Client: What chemical problem does this site on tail completion protein gp17, from Propionivibrio sp., pose?

Consultant: It is largely β-strand, with greasy side chains interspersed among charged ones. A partner has to satisfy backbone hydrogen bonds and cover nonpolar surface without stranding a charge. All structures and binding effects here are computed, and none is measured.

Client: The target sequence is MSAESDVYAALSGFSGLTAIVGTAIYPDVLPEKTPYPAVVFARVRTEPVISISNVYFGADVGLQVSCWGESRTEVDAAAVQADAALKASGILPTGRQSGYDPDAGLYAAVIDTEIFEQP

The starting minibinder is MLELSLEKDGSRFIVRSPDEERSFSDPDELRRFLKELIKGADEVRIPMTSSDANARRLPPNLAQIREDLEEMTQIVMDVVVEIAEER

A model of the two together, with the target as the first chain:
């Protein structure tokens, strides 16, 4: 997907982020043996604009960039770098939230983005 | 311009328009309703989301959100194609 590819390129090409997470930047889901800290990016909203005579025009896409890890400090550091990476590529962060999953023992920082995706 | 929203909440599809809100469990019933609603329009905007995304839980169930979005997108595109083929 164009939006997913743009976000992956922005994140994986930013040395500030890769210094913390290395290559642990994944689409959609965390792998079974995720090396933490890690980043996940996933499409969470799609708003297509559809012309009936021209079946597809484009879409506003909501992607979520989530940083996960066993340390609040590491996760927050990764999120700062992910935010900077997105901004450096012209991708607008539109929201941020933080949390902790006690069942997994993982901290999270989630960055919302909005991207226009051309057909 | 017709504006609708479509949300997947577990096994239910929720369609919201300015005039009404309808829910369906059966994708075929959803398709028929959407087709009737859309067939007279030239342009449609349909924001699509999953209740798992709207809940804002951490961790979000990203696999389920992706599946929900893909399913809804396919249903809408099938309807649009059917309408276009009938014209």

Every mutation is in the binder, and each step is compared with the incumbent, the best design so far. What does alanine in place of Arg56 do?

Consultant: The predicted effect is about neutral, so the incumbent stays. Arginine hydrogen-bonds to target Gln97, which alanine cannot do, but the variant's placement is too uncertain to judge that bond.

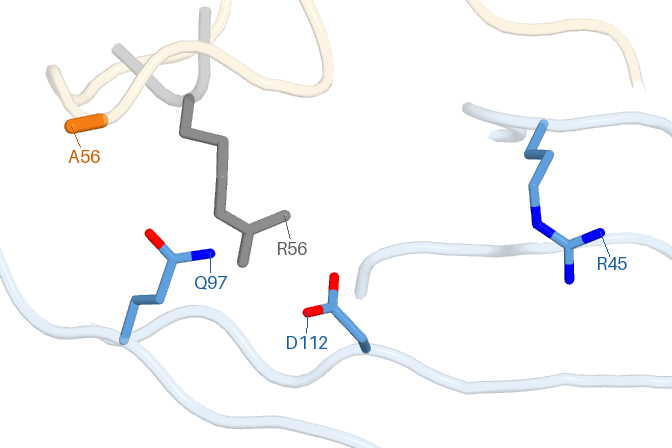
Alanine in place of Arg56 near target Arg45, Gln97 and Asp112, with the old side chain gray, the new orange and target residues blue. Here and below, any dashes link polar atoms that lie close in one sampled model; the discussion ignores those that don't recur across predictions.

Client: Leucine in place of both Ile38 and Met48, with isoleucine in place of Pro59?

Consultant: The modelled interaction gets much stronger, and all three carry forward. Binder Leu48 keeps its backbone bond to target Thr46 and now nestles against that residue as well as Pro48. Binder Ile59 retains target Trp68 and trades Asp101 for Ala108, a better match for hydrocarbon. Position 38 loosens from target Ile52. No single mutation can take the credit.

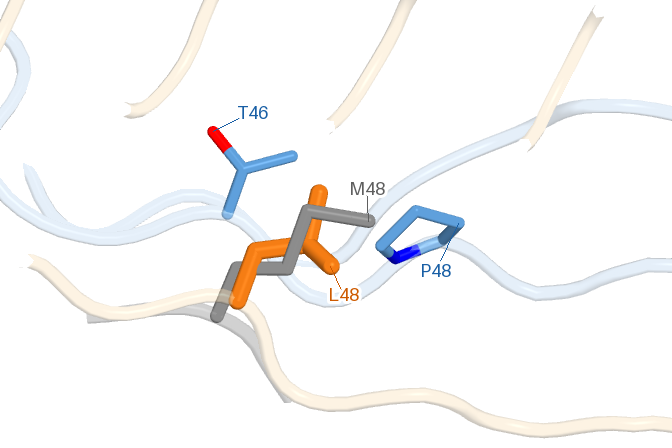
Leucine in place of Met48, beside target Thr46 and Pro48.

Client: Valine in place of both Ala41 and Leu69, and asparagine in place of Thr73?

Consultant: That is expected to hurt badly, and no reliable pose emerges. In the incumbent, Ala41 grazes target Ile52, Leu69 covers target Arg43 through Arg45, and Thr73 meets target Phe57. Shorter reach at 69 or a polar amide at 73 may be responsible.

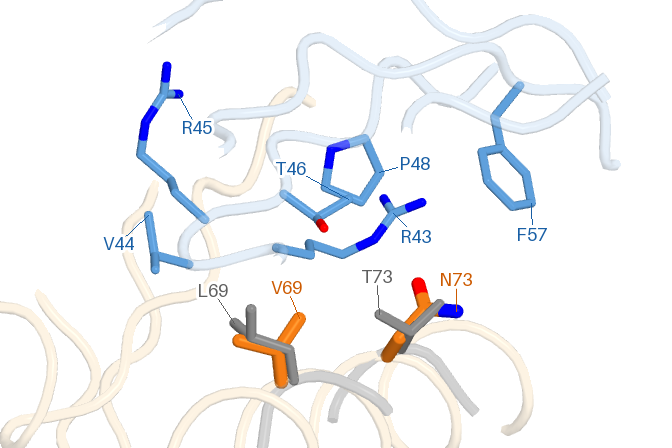
Valine in place of Leu69 and asparagine in place of Thr73, near target Arg43 through Thr46, Pro48 and Phe57.

Client: Phenylalanine in place of Leu62?

Consultant: This is computed to be favorable and becomes the incumbent. Leucine rests on target Ala42, whereas the ring also reaches Asp28, Val40, Val44 and Gln64. It probably fills space over the sheet that leucine leaves open.

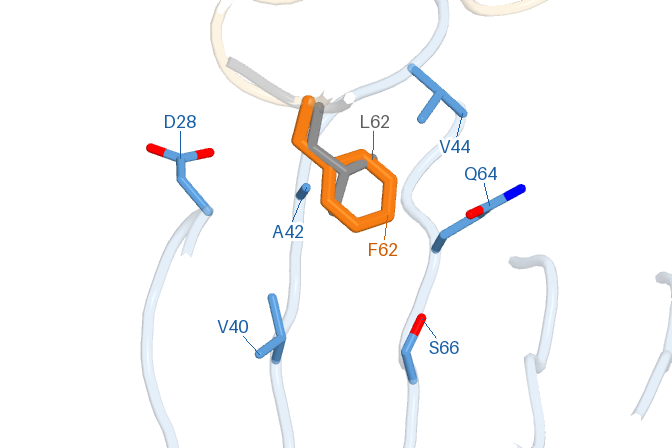
Phenylalanine in place of Leu62, among target Asp28, Val40, Ala42, Val44, Gln64 and Ser66.

Client: Methionine in place of Ile46, lysine in place of Arg66 and aspartate in place of Val80?

Consultant: The predicted effect is strongly negative, with no dependable placement. Binder Ile46 pairs with the backbone of target Pro48, and binder Arg66 forms salt bridges to target Glu4 and Asp28. Binder Val80 lies against target Ile50 and Ile52, so a charge there is a likely culprit.

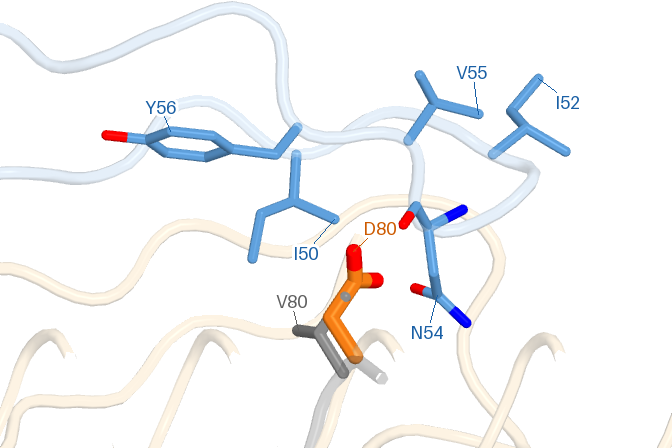
Aspartate in place of Val80, near target Ile50, Ile52, Asn54, Val55 and Tyr56.

Client: Asparagine in place of Pro47?

Consultant: The modelled interaction gets far weaker, and the pose becomes uncertain. Proline leans on target Glu47. Its ring may also steady the binder's strand in this design, but the contacts do not settle the cause.

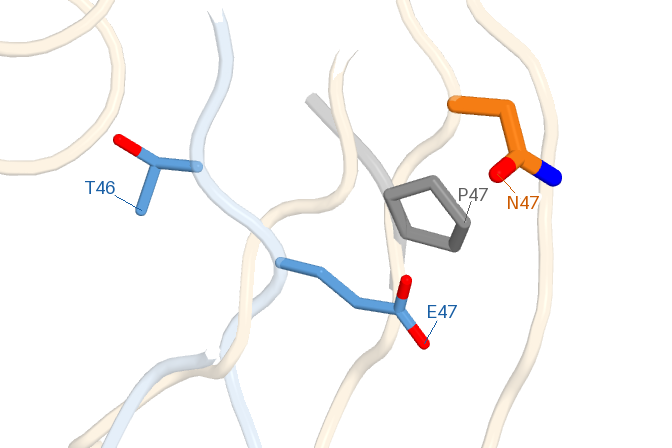
Asparagine in place of Pro47, overlaid on the earlier pose beside target Thr46 and Glu47.

Client: Valine in place of Ile65?

Consultant: It is computed to be unfavorable. Both touch target Val44, though valine, a carbon shorter, may fit less snugly. Farther away, binder Asp42 loses its hydrogen bonds to target Ser53.

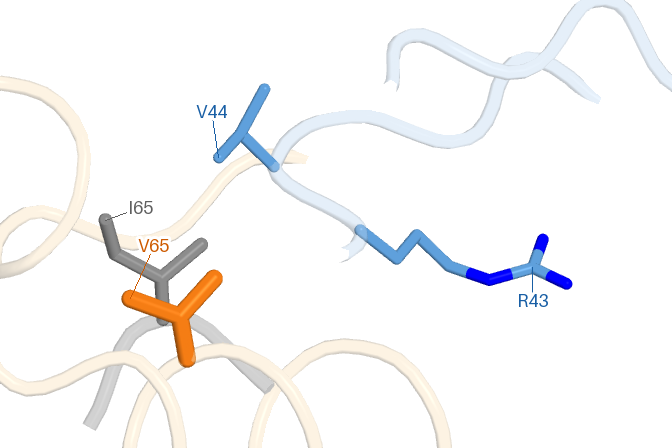
Valine in place of Ile65, beside target Arg43 and Val44.

Client: Tyrosine in place of Asp42?

Consultant: This step is expected to hurt. The backbone bond to target Ile52 survives, but aspartate's bonds to target Ser53 disappear, as does the pairing of binder Ile46 with target Pro48. The bulky ring may disturb the strand's fit.

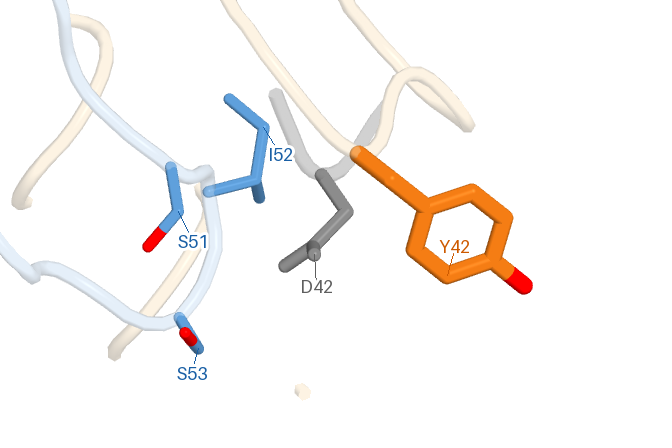
Tyrosine in place of Asp42, near target Ser51, Ile52 and Ser53.

Client: Methionine in place of Glu43, tryptophan in place of Leu48 and leucine in place of Phe62?

Consultant: The result is computed to be highly unfavorable, without a trustworthy pose. Binder Glu43 only brushes target Ile50. Giving up the ring at 62 has a predicted cost already seen, and tryptophan may be too large beside target Thr46 and Pro48.

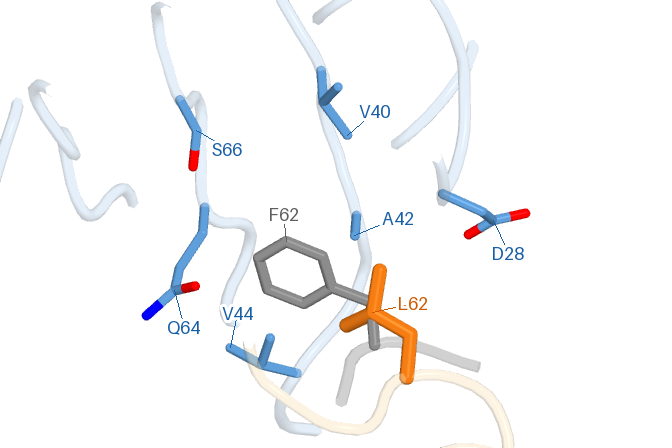
Leucine in place of Phe62, among target Asp28, Val40, Ala42, Val44, Gln64 and Ser66.

Client: Leucine in place of Ala63 and phenylalanine in place of Thr73?

Consultant: The predicted effect is positive, and both join the incumbent. Alanine has no lasting contact, while leucine reaches target Asp28 and Val29. Position 73 shifts from target Phe57 to Pro48 and Tyr56, rings that suit an aromatic neighbor. The added coverage seems to outweigh lost hydrogen bonds to target Ser53 and Pro48.

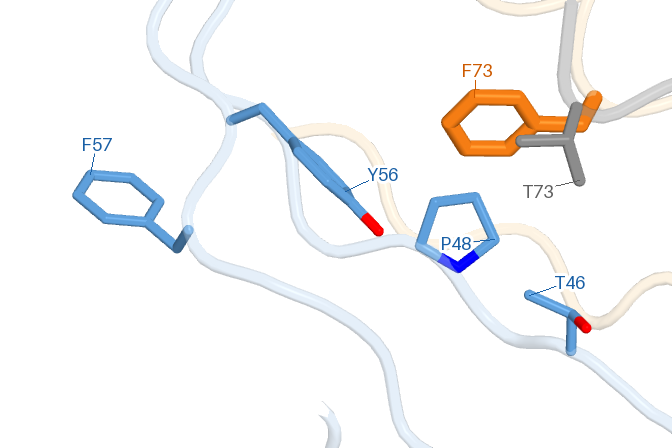
Phenylalanine in place of Thr73, near target Thr46, Pro48, Tyr56 and Phe57.

Client: Lysine in place of Glu43 and isoleucine in place of Leu48?

Consultant: They are expected to hurt severely, leaving no credible pose. Binder Glu43 merely skims target Val49 through Ile52, but lysine reverses its charge. Isoleucine branches nearer the backbone than leucine and might crowd target Thr46 and Pro48. Either could be the cause.

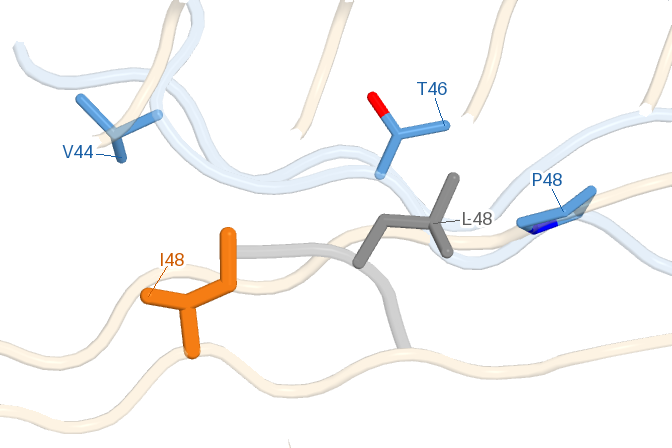
Isoleucine in place of Leu48, overlaid on the earlier pose near target Val44, Thr46 and Pro48.

Client: Asparagine in place of Pro47, with arginine in place of both Glu67 and Val81?

Consultant: The modelled interaction gets stronger, and all three are kept. Binder Asn47 still touches target Glu47 and adds a hydrogen bond to target Arg45, while binder Ile46 regains its backbone pairing. Neither new arginine makes a firm contact. Asparagine alone has a strongly negative predicted effect in the earlier design, so its value apparently depends on the surrounding sequence.

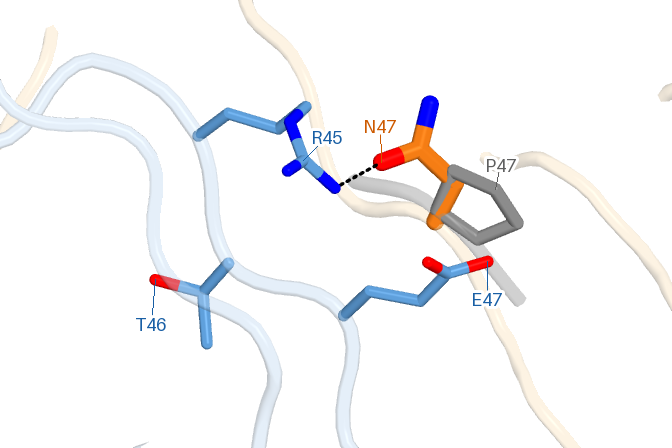
Asparagine in place of Pro47, beside target Arg45, Thr46 and Glu47.

Client: Serine in place of Ala41 and leucine in place of Asp42?

Consultant: The modelled interaction hardly changes, and neither is adopted. Position 41 still grazes target Ile52, and 42 keeps its backbone bond there. This incumbent already lacks the bonds to target Ser53, perhaps leaving aspartate little to lose.

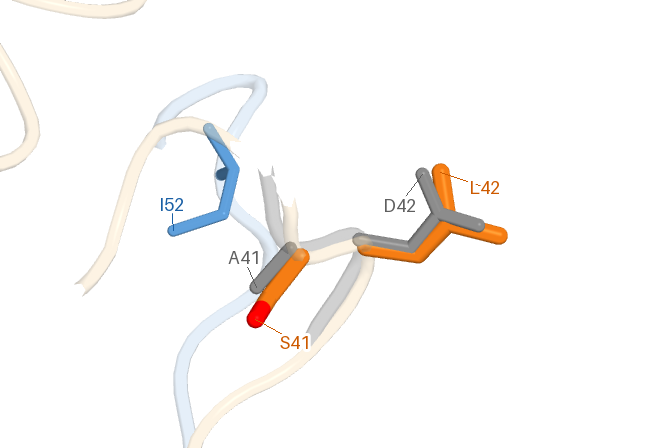
Leucine in place of Asp42 and serine in place of Ala41, near target Ile52.

Client: Isoleucine in place of Leu38, tyrosine in place of Asn47 and glycine in place of Leu58?

Consultant: The predicted effect is sharply negative. Position 38 stays marginal, and tyrosine loses the hydrogen bond to target Arg45. Glycine gives up leucine's coverage of target Ser98 through Tyr100, Ala108 and Val110, plausibly the largest loss.

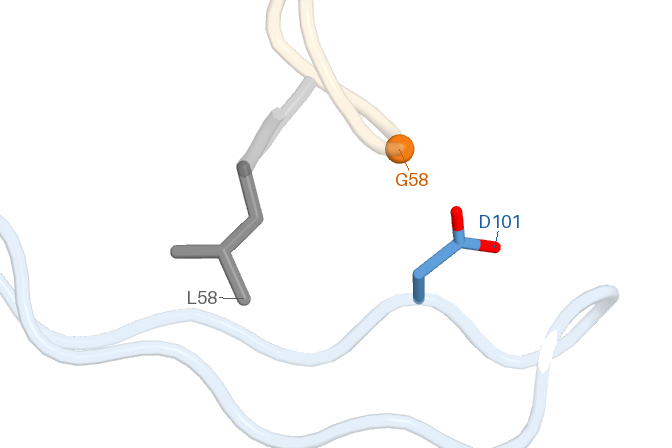
Glycine in place of Leu58 near target Asp101, with the old binder overlaid on the new pose.

Client: Proline in place of Val44, aspartate in place of Ile65 and valine in place of Phe73?

Consultant: Binding is computed to become much weaker. Proline has no amide hydrogen, and the backbone bond to target Ile50 vanishes. Aspartate abandons target Val44, and valine no longer reaches target Pro48 or Tyr56. Each could contribute.

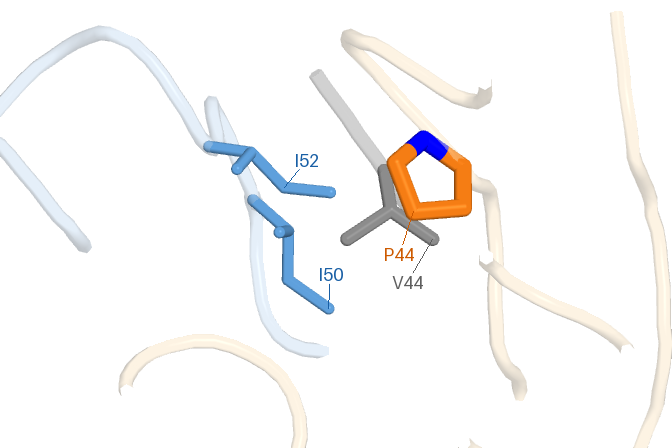
Proline in place of Val44, beside target Ile50 and Ile52.

Client: Threonine in place of Val44?

Consultant: It is expected neither to help nor to hurt, so valine stays. Threonine loses side-chain contact with target Ile50 but preserves the backbone bond, suggesting that pairing matters more here.

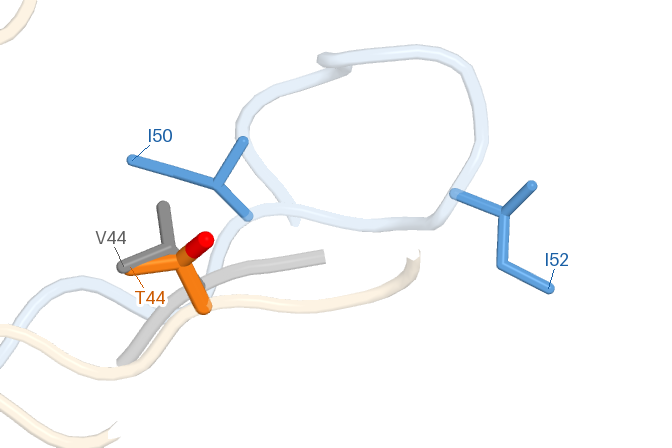
Threonine in place of Val44, beside target Ile50 and Ile52.

Client: Lysine in place of Arg45, tyrosine in place of Phe62 and glutamate in place of Arg87?

Consultant: The predicted effect is roughly nil, and the incumbent stands. Tyrosine keeps the ring's contacts and adds hydrogen bonds to target Gln64 and Ser66. Lysine loses salt bridges to target Glu47 and Asp60, and glutamate leaves target Ile52. Gains and losses may cancel.

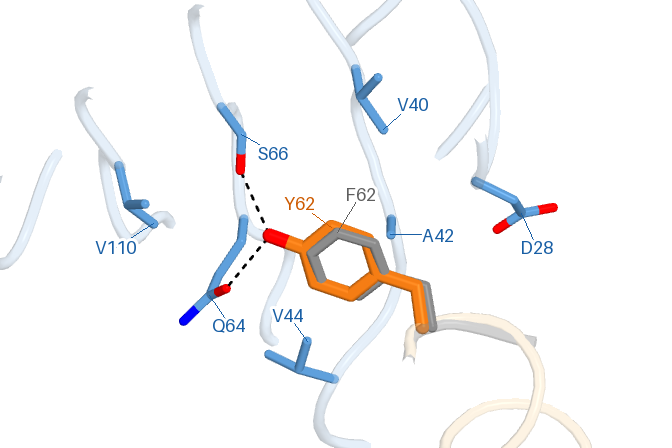
Tyrosine in place of Phe62, among target Asp28, Val40, Ala42, Val44, Gln64, Ser66 and Val110.

Client: Which design is best overall?

Consultant: The one from the step adding Asn47, Arg67 and Arg81, with a confident pose and far stronger predicted binding than the start: MLELSLEKDGSRFIVRSPDEERSFSDPDELRRFLKELLKGADEVRINLTSSDANARRLIPNFLQIRRDLEEMFQIVMDVVREIAEER

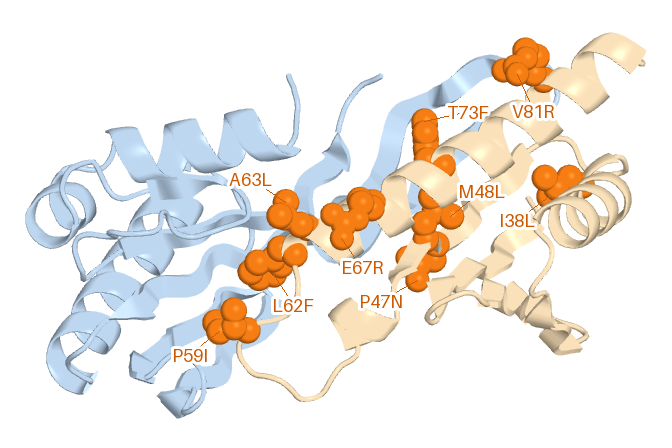
The final complex, with the target pale blue, the binder pale orange and side chains differing from the start as orange spheres.

Client: So what does this target want?

Consultant: The predictions favor a strand whose positions 42, 44, 46 and 48 pair with the backbone of target Ile52, Ile50, Pro48 and Thr46. Around it, they favor nonpolar binder side chains: leucine at 48, 58, 63 and 69, isoleucine at 59 and 65, valine at 80, and aromatic rings at 62 and 73. Binder Arg45 and Arg66 meet the target's acidic residues, while Asn47 suits only some backgrounds. Only the preferences at 62 and 65 among those nonpolar positions rest on single mutations.

The predictions argue against tyrosine at 42 and, less certainly, against proline at 44, tryptophan or isoleucine at 48, charges at 65 or 80, and shrinking the side chains that cover the sheet.